The target is a putative bacterial pterin-4-alpha-carbinolamine dehydratase.

Target sequence: MQCNLASKECIPCKGDVPPLAEKELADLLENLGNSWEVAEGKKLTKEYKFGNFREALAFTNRVGELAESQGHHPEIHLAWGRVKLVIRTHKIDGLTESDFILAAKADQLPR

Starting binder sequence: NYNDDELYDLRFKRMLREVVADFAKTFGAKKAKIDIDKKKDGRIRKADVTYYDKDGNPILRVHRNFGAREEEMSLLFPN

Modelled complex:
Amino acid sequence: MQCNLASKECIPCKGDVPPLAEKELADLLENLGNSWEVAEGKKLTKEYKFGNFREALAFTNRVGELAESQGHHPEIHLAWGRVKLVIRTHKIDGLTESDFILAAKADQLPR
Amino acid sequence: NYNDDELYDLRFKRMLREVVADFAKTFGAKKAKIDIDKKKDGRIRKADVTYYDKDGNPILRVHRNFGAREEEMSLLFPN
Repeated sequence: MQCNLASKECIPCKGDVPPLAEKELADLLENLGNSWEVAEGKKLTKEYKFGNFREALAFTNRVGELAESQGHHPEIHLAWGRVKLVIRTHKIDGLTESDFILAAKADQLPR
Repeated sequence: NYNDDELYDLRFKRMLREVVADFAKTFGAKKAKIDIDKKKDGRIRKADVTYYDKDGNPILRVHRNFGAREEEMSLLFPN
């Protein structure tokens, strides 16, 4: 793909956007890569590992700032040496392109 | 000095104060509401903290389940 997902911007969802079809979801997931998984057909998940709690917390803060800048926020599960992100579009209880864009941008954050 | 319940409460309050409160300020948090669910023996089972902006809108919820992974916290955005 000539255009990287991480170069796009998240679009606010007004609740009238349909969920991605299975083919679109599969194509975006393949493009995203980097060990992201789709859970329950409606959530993107990934766990990042770190050497200690301080590193995990620093990454959590970077994810928070990214989420604010994009107007799109993940669940963040913080523990010693690890951060798990769960991304979905709450208004449709499912996945949109913005979920994949946020995931791609999160992968570019410093660890 | 402290019994187990007091240590549990102090560690959670310390974590809120030293770790999560600074994170919540990034999003404009001005108030917090703390909801504690206790077992019959008085130990904390679950804790939820909801942070609100100056207008009273919920902007961040922090959840911890003390029975499964004591060190794991869930940081949830209501919208």

Every structure here is a model, and every effect on binding comes from a computed interface score rather than an experiment.

Round 1. What happens when Leu75Ile and Leu76Gly are made in the binder's fourth strand?

Result: The variant scores far below the starting design and has no reliable pose. Originally, Leu75 packs against target Ile76 and shares a backbone hydrogen bond with it, while Leu76 rests on target Glu75. Glycine may loosen this strand pairing, and isoleucine may fit differently.

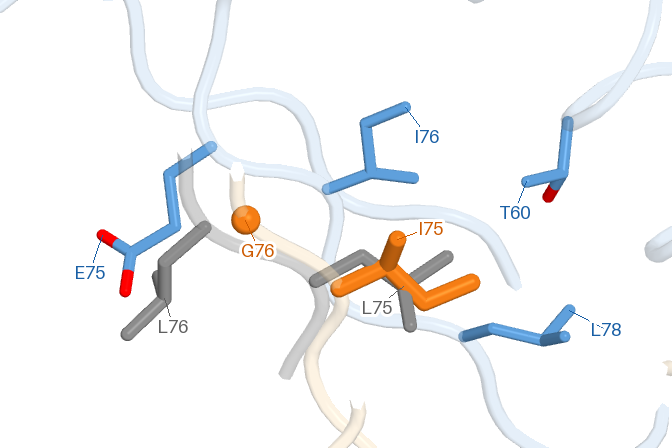
Leu75Ile and Leu76Gly near target Thr60, Glu75, Ile76 and Leu78, with old side chains gray, new ones orange and target residues blue. Each close-up shows one of several predicted models, with close polar atoms joined by dashes; a bond that most other predictions lack is treated as absent in the text.

Round 2. How does the binder fare with Phe23Ile in its first helix, Glu72Asp in its fourth strand and Phe77Leu in the following loop?

Result: A large predicted loss follows, with no dependable pose. Phe23 had covered target Thr60, Asn61 and Gly64, Glu72 had formed a salt bridge with target Arg82, and Phe77 had leaned on target His73. All the replacements are smaller and may fall short of these partners.

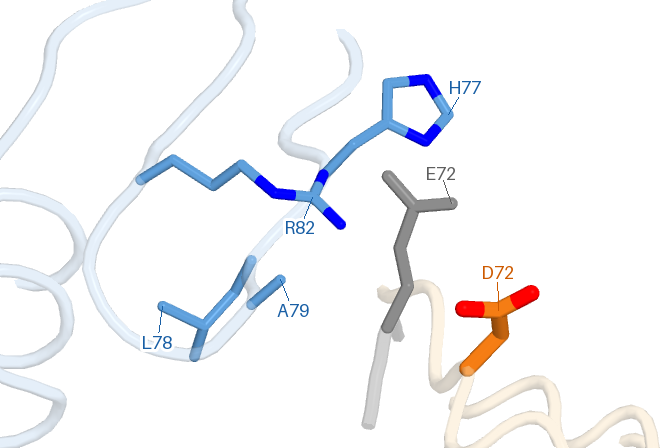
Glu72Asp, laid onto the earlier pose, near target His77, Leu78, Ala79 and Arg82.

Round 3. What comes of Glu18Leu in the first helix and Glu70Asp in the loop before the fourth strand?

Result: The modelled interface improves. Neither glutamate had a steady partner. Now Leu18 brushes target Leu57, a suitably nonpolar neighbor, and Asp70 forms a salt bridge with target Arg82. Either could supply the gain, and both enter the working design.

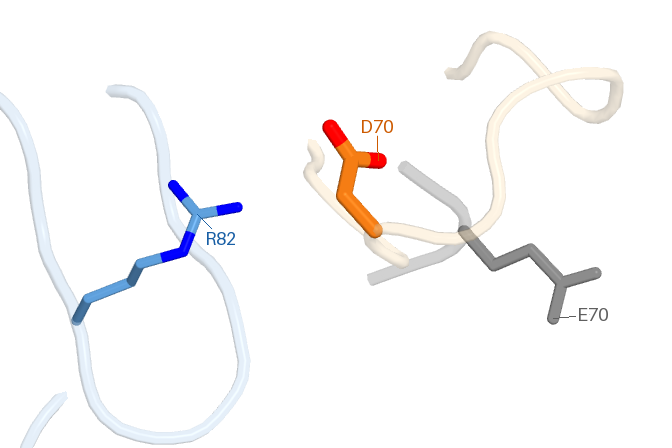
Glu70Asp and target Arg82, with the old binder laid onto the new pose.

Round 4. What do the helix substitution Leu18Ser and the loop substitutions Glu71Arg and Phe77Tyr do together?

Result: They score far below the working design, and the pose becomes uncertain. Serine gives up the light nonpolar contact with target Leu57, tyrosine adds a hydroxyl to the ring that met target His73, and arginine reverses a charge beside target Leu78 and Ala79. Their effects cannot be separated.

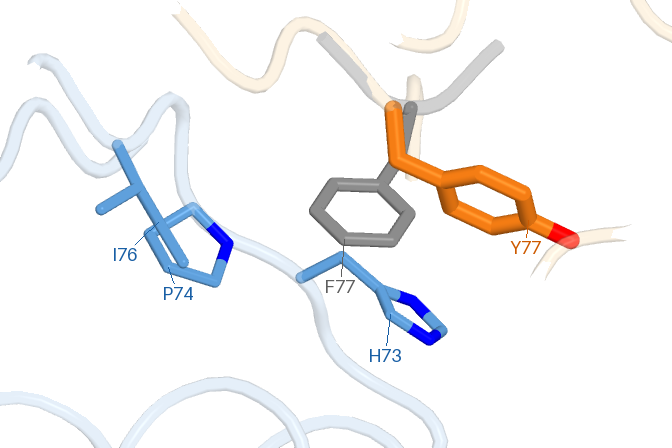
Phe77Tyr near target His73, Pro74 and Ile76.

Round 5. How does Glu72Phe, in the fourth strand, compare with the working design?

Result: It scores about level and is not kept. Glu72's salt bridge to target Arg82 and packing on target His77 give way to a ring against target Ala79. Binder Tyr8 and Phe12 reach target Trp80, and Phe12 also meets target Phe53, but binder Phe23 leaves target Thr60, Asn61 and Gly64. The gains and losses plausibly cancel.

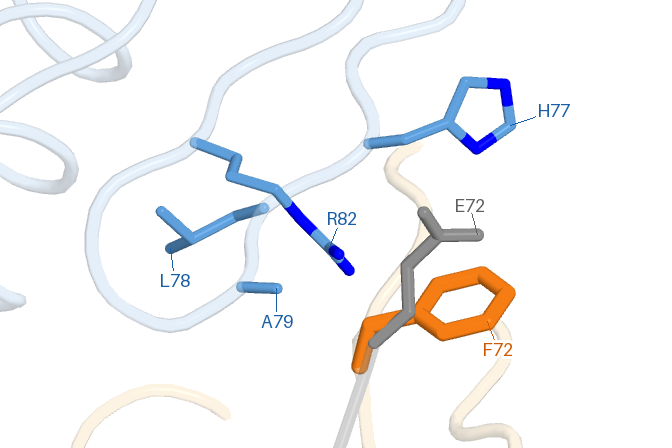
Glu72Phe near target His77, Leu78, Ala79 and Arg82.

Round 6. What is the effect of Ser74Val and Leu76Glu on the same strand?

Result: The predicted interface is essentially unchanged, so the working design stands. Val74 trades serine's hydrogen bond to target His77 for packing on target Glu75 and His77, while binder Glu72 picks up a hydrogen bond to that histidine. These contacts may offset the like charge that Glu76 places near target Glu75.

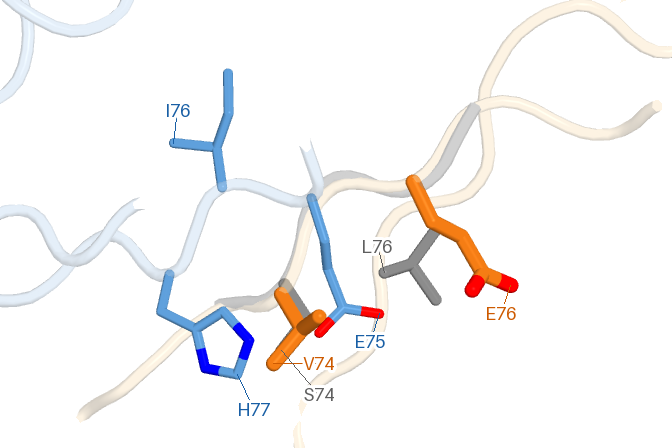
Ser74Val and Leu76Glu near target Glu75, Ile76 and His77.

Round 7. Where do Phe23Gln, Glu71Phe and Met73Leu, in helix, loop and strand respectively, leave the design?

Result: The modelled interface deteriorates sharply, leaving no trustworthy pose. Glu71 had only grazed the target, and Met73 had bonded to target Leu78 through its backbone, which leucine could also do. Losing Phe23's broad ring against target Thr60, Asn61 and Gly64 is therefore a plausible, unproven cause.

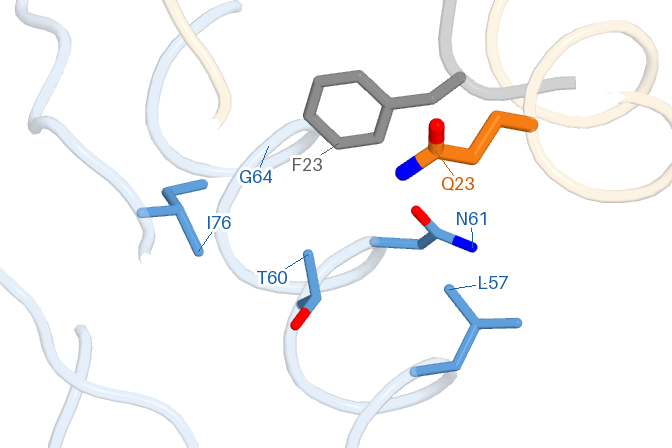
Phe23Gln near target Leu57, Thr60, Asn61, Gly64 and Ile76.

Round 8. What follows from Glu72Asn and Ser74Met in the fourth strand?

Result: The predicted loss is large, and no pose is convincing. Asparagine lacks the charge for Glu72's salt bridge to target Arg82, and methionine lacks Ser74's hydroxyl for target His77. Each interaction was given up without a net cost in round 5 or 6, so the trouble may be their joint loss or methionine's length.

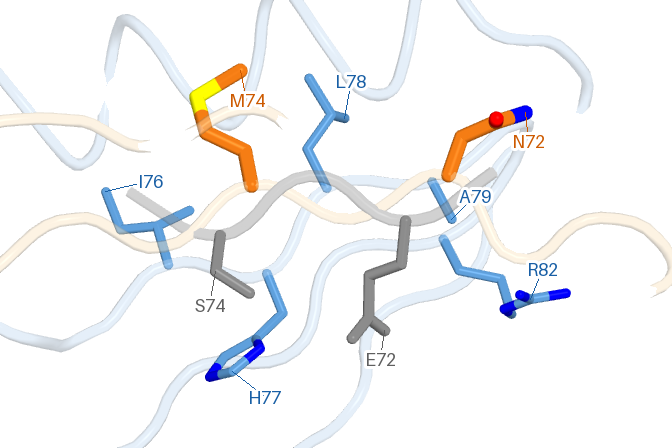
Glu72Asn and Ser74Met near target Ile76, His77, Leu78, Ala79 and Arg82.

Round 9. How do Thr26Ile in the first helix and Asn79Gln at the C-terminus score?

Result: The pair scores above the working design and is carried forward. Thr26 had no steady contact, whereas the larger, nonpolar Ile26 packs against target Gly64, Glu65 and Glu68. The longer Gln79 settles on target His90, which asparagine only skimmed. Together they apparently outweigh binder Phe23's lost contact with target Asn61.

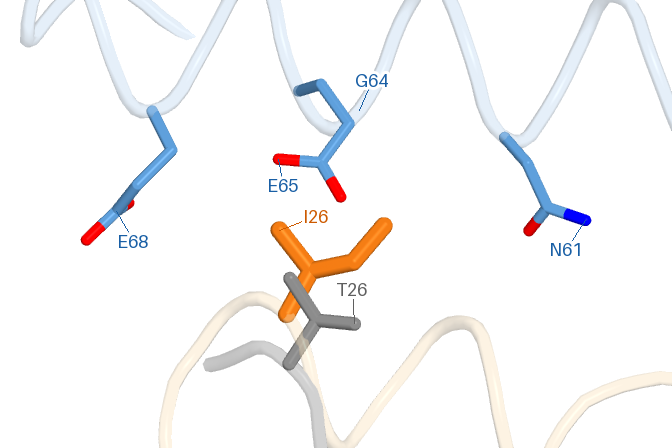
Thr26Ile near target Asn61, Gly64, Glu65 and Glu68.

Round 10. What happens with Leu75Ile and Leu76Ile in the fourth strand?

Result: The variant scores below the working design. Ile75 keeps the backbone bond and packing with target Ile76, but binder Ile76 only skims target Glu75. Binder Phe23 loses target Gly64 and Ile76, and binder Ile26 also leaves Gly64. New contacts with target Phe53 and Asn61 seem not to compensate.

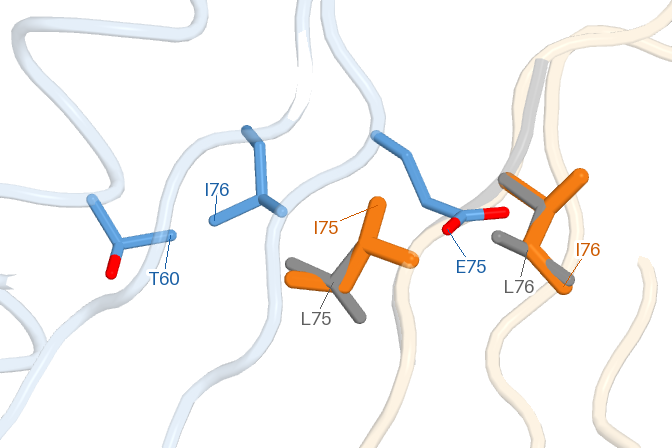
Leu75Ile and Leu76Ile near target Thr60, Glu75 and Ile76.

Round 11. What do Asp70Trp in the loop and Ser74Leu in the strand bring?

Result: They bring a large predicted loss. The salt bridge to target Arg82 and the hydrogen bond to target His77 vanish, and neither bulky replacement finds a steady partner. The binder shifts, with its Leu60 and Arg61 now meeting target Ile76 and His77. As in round 8, a longer side chain at position 74 may fit poorly.

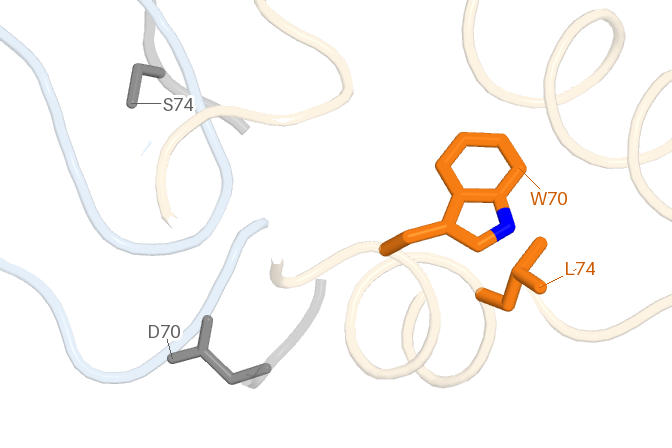
Asp70Trp and Ser74Leu, with the old binder laid onto the new pose and no target residue close enough to draw.

Round 12. How does the strand respond to Leu75Val with Leu76Ile?

Result: The score falls far below the working design's, with no credible pose. This variant differs from round 10 only in having valine for isoleucine at position 75. The smaller side chain probably fills too little of the space beside target Ile76, at least when binder position 76 is isoleucine.

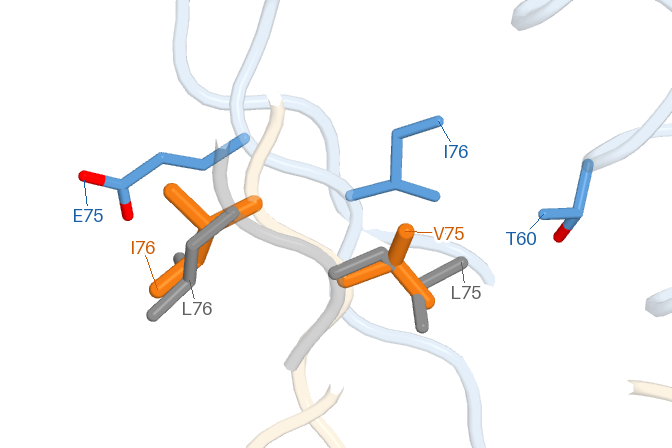
Leu75Val and Leu76Ile near target Thr60, Glu75 and Ile76.

Round 13. What is the outcome of Arg61Glu in the third strand, Gly67Asp in a loop and Leu75Ile?

Result: The modelled interface deteriorates. Binder positions 61 and 67 have no steady target contact before or after, and Ile75 still pairs with target Ile76. The visible change is in the binder's helix, where Phe23 and Ile26 lose target Gly64, and Ile26 also loses target Glu68.

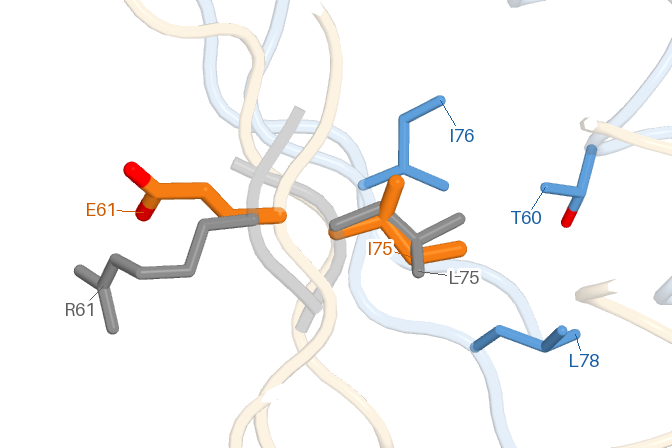
Leu75Ile and Arg61Glu, shown with target Thr60, Ile76 and Leu78.

Round 14. What does Leu75Ile do alone?

Result: It gives a predicted loss, enough to account for rounds 10 and 13. The pairing with target Ile76 survives, and binder Asp22 gains target Asn61, but the same helix contacts disappear as in round 13. Isoleucine branches closer to the backbone than leucine, which may alter how the neighboring helix sits on the target.

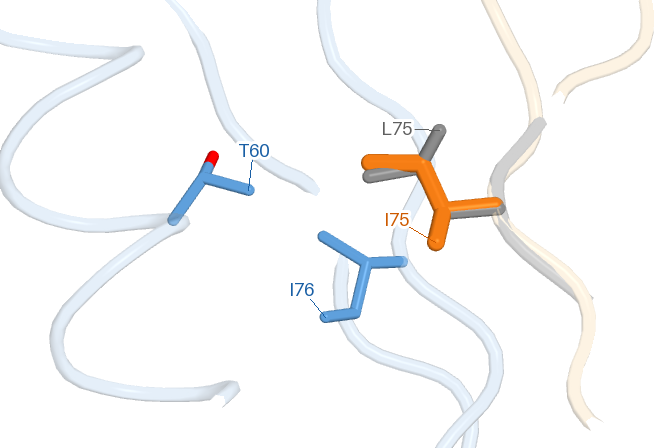
Leu75Ile near target Thr60 and Ile76.

Round 15. How does the design fare with Val19Tyr in the first helix and Phe77Leu in the terminal loop?

Result: It scores far below the working design and lacks a reliable pose. Val19 had lightly touched target Leu57 and Leu78, where tyrosine may be too large. Leucine also removes the ring that packed on target His73, as in round 2, though neither round isolates that substitution.

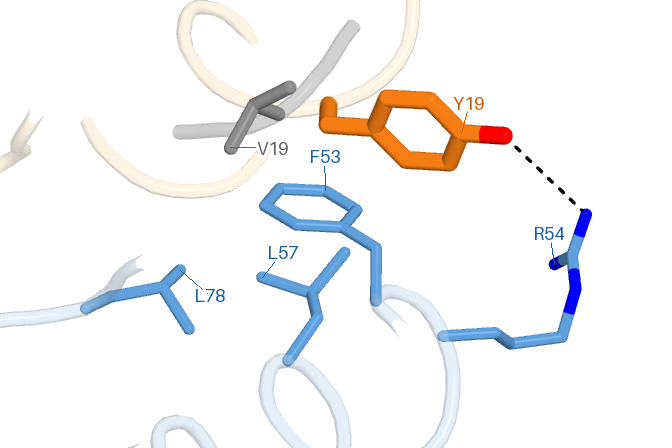
Val19Tyr near target Phe53, Arg54, Leu57 and Leu78.

Round 16. What comes of Tyr51Leu and Arg64Gly, in the second and third strands, with Glu71Pro in the loop?

Result: A predicted gain makes this the working design. Binder positions 51 and 64 have no steady target contact, and Pro71 grazes target Ala79 and Arg82 instead of Leu78. Binder Asp22 and Phe23 gain target Asn61, and Met73 gains target Phe53. However, binder Ile26 loses target Gly64 and Glu68, and Leu75 loses its packing on target Ile76. These mixed changes do not clearly explain the gain.

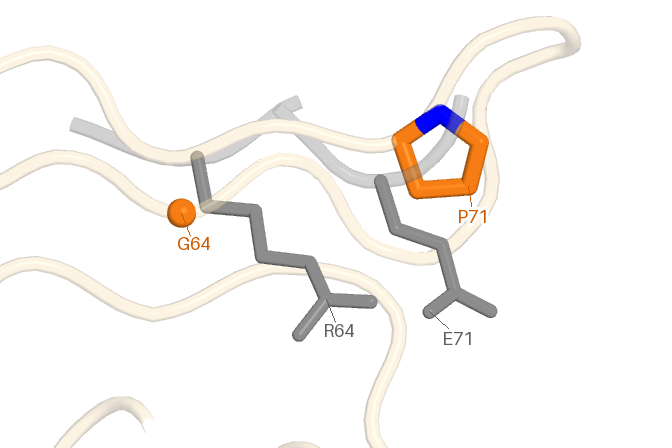
Glu71Pro and Arg64Gly, with no target residue close enough to draw.

Round 17. What does the loop substitution Pro71Arg do by itself?

Result: The modelled interface improves, and arginine is kept. It only brushes target Leu78 and Ala79, much as proline brushed Ala79 and Arg82, so the contacts offer no explanation. Arg71 also appeared in round 4, which suggests that the loss there came from its companions or the different background.

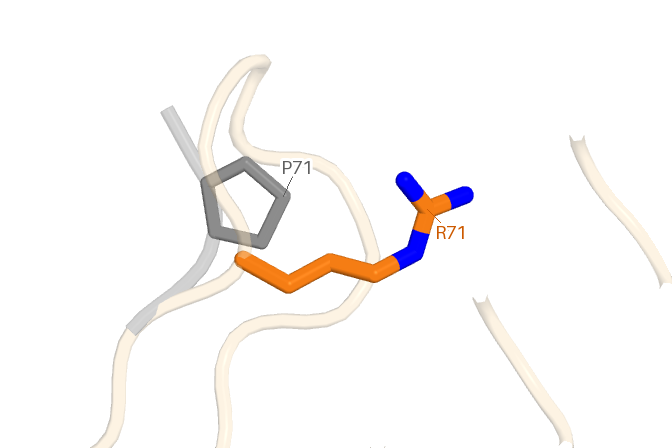
Pro71Arg, with no target residue near enough to be shown.

Round 18. What happens with Asp70Ser in the loop and Met73Ser in the fourth strand?

Result: The variant scores far below the working design. Asp70's salt bridge to target Arg82 disappears, as do Met73's packing on target Phe53 and Leu78 and its backbone bond to Leu78. Serine offers neither charge nor nonpolar bulk, which probably lets the binder slip. In the shifted pose, binder Arg14 sits near the like charge of target Arg54.

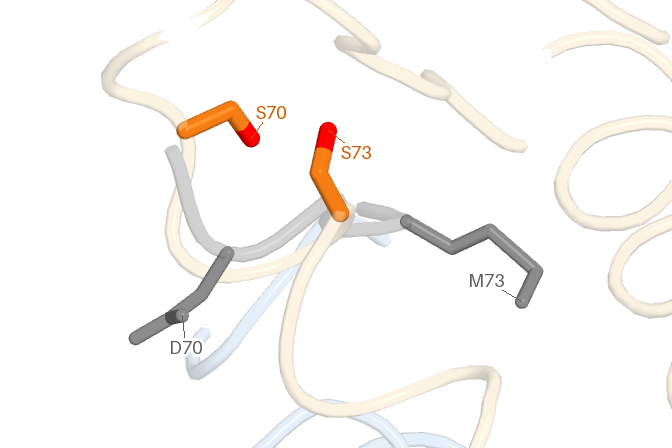
Met73Ser and Asp70Ser, with the old binder laid onto the new pose and no target residue close enough to draw.

Round 19. How do Arg11Leu in the first helix and Leu75Tyr in the fourth strand compare with the working design?

Result: The predicted loss is large. Position 11 moves from target Trp80 to Phe53. Tyr75 keeps its backbone bond and spreads over target Thr60, Ile76 and Leu78, but binder Asp22 and Ile26 lose target Asn61, and Phe23 loses target Ile76. The larger ring may displace the helix, although Arg11Leu could also contribute.

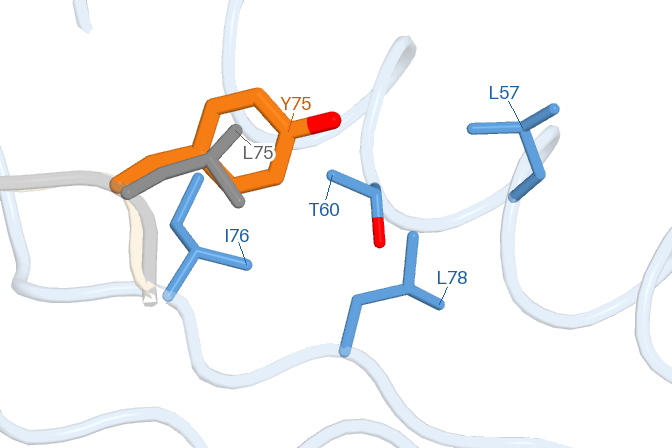
Leu75Tyr near target Leu57, Thr60, Ile76 and Leu78.

The best design comes from round 17 and carries Glu18Leu, Thr26Ile, Tyr51Leu, Arg64Gly, Glu70Asp, Glu71Arg and Asn79Gln. It scores far above the start, and its interface is predicted with confidence.

Final binder sequence: NYNDDELYDLRFKRMLRLVVADFAKIFGAKKAKIDIDKKKDGRIRKADVTLYDKDGNPILRVHGNFGARDREMSLLFPQ

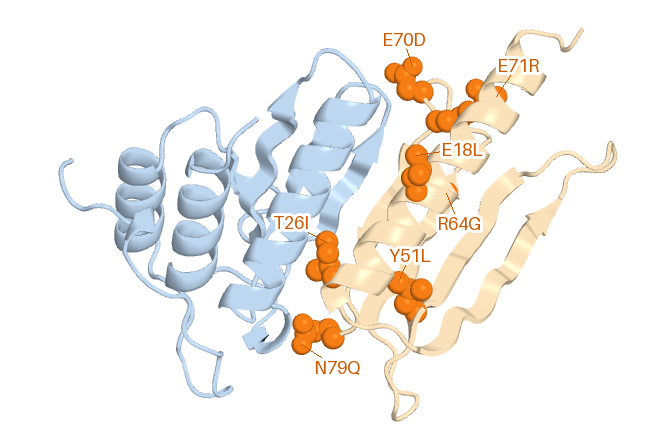
The whole final complex, with the target pale blue, the binder pale orange and side chains that differ from the start as orange spheres.

Against this target, the predictions favor a strand that pairs with the target's strand while a helix covers the adjoining helical surface. Binder Met73 and Leu75 make the backbone bonds to target Leu78 and Ile76. Position 73 appears to need a long nonpolar side chain that reaches target Phe53. Position 75 prefers leucine: isoleucine scores lower on its own, and variants containing valine or tyrosine score much lower.

Along the binder's helix, the models favor Phe23 against target Thr60, Asn61 and Gly64, with nonpolar Leu18 on target Leu57 and Ile26 on target Asn61 and Glu65. Binder Arg11 and Met15 cover target Trp80, Asp22 hydrogen-bonds to target Asn61, and Phe27 lies on target Gly64, Glu68 and His73.

Around the strand, the predictions favor acidic Asp70 facing target Arg82, arginine over proline at 71, a small residue at 74 beside target His77, Phe77 on target His73 and Gln79 on target His90. Binder positions 72 and 76 tolerate some changes of chemistry. The changes to avoid are bulk at 19 or 74, glycine at 76, replacement of Phe23 or Phe77, and loss of Asp70's charge, though each was tested only alongside other substitutions.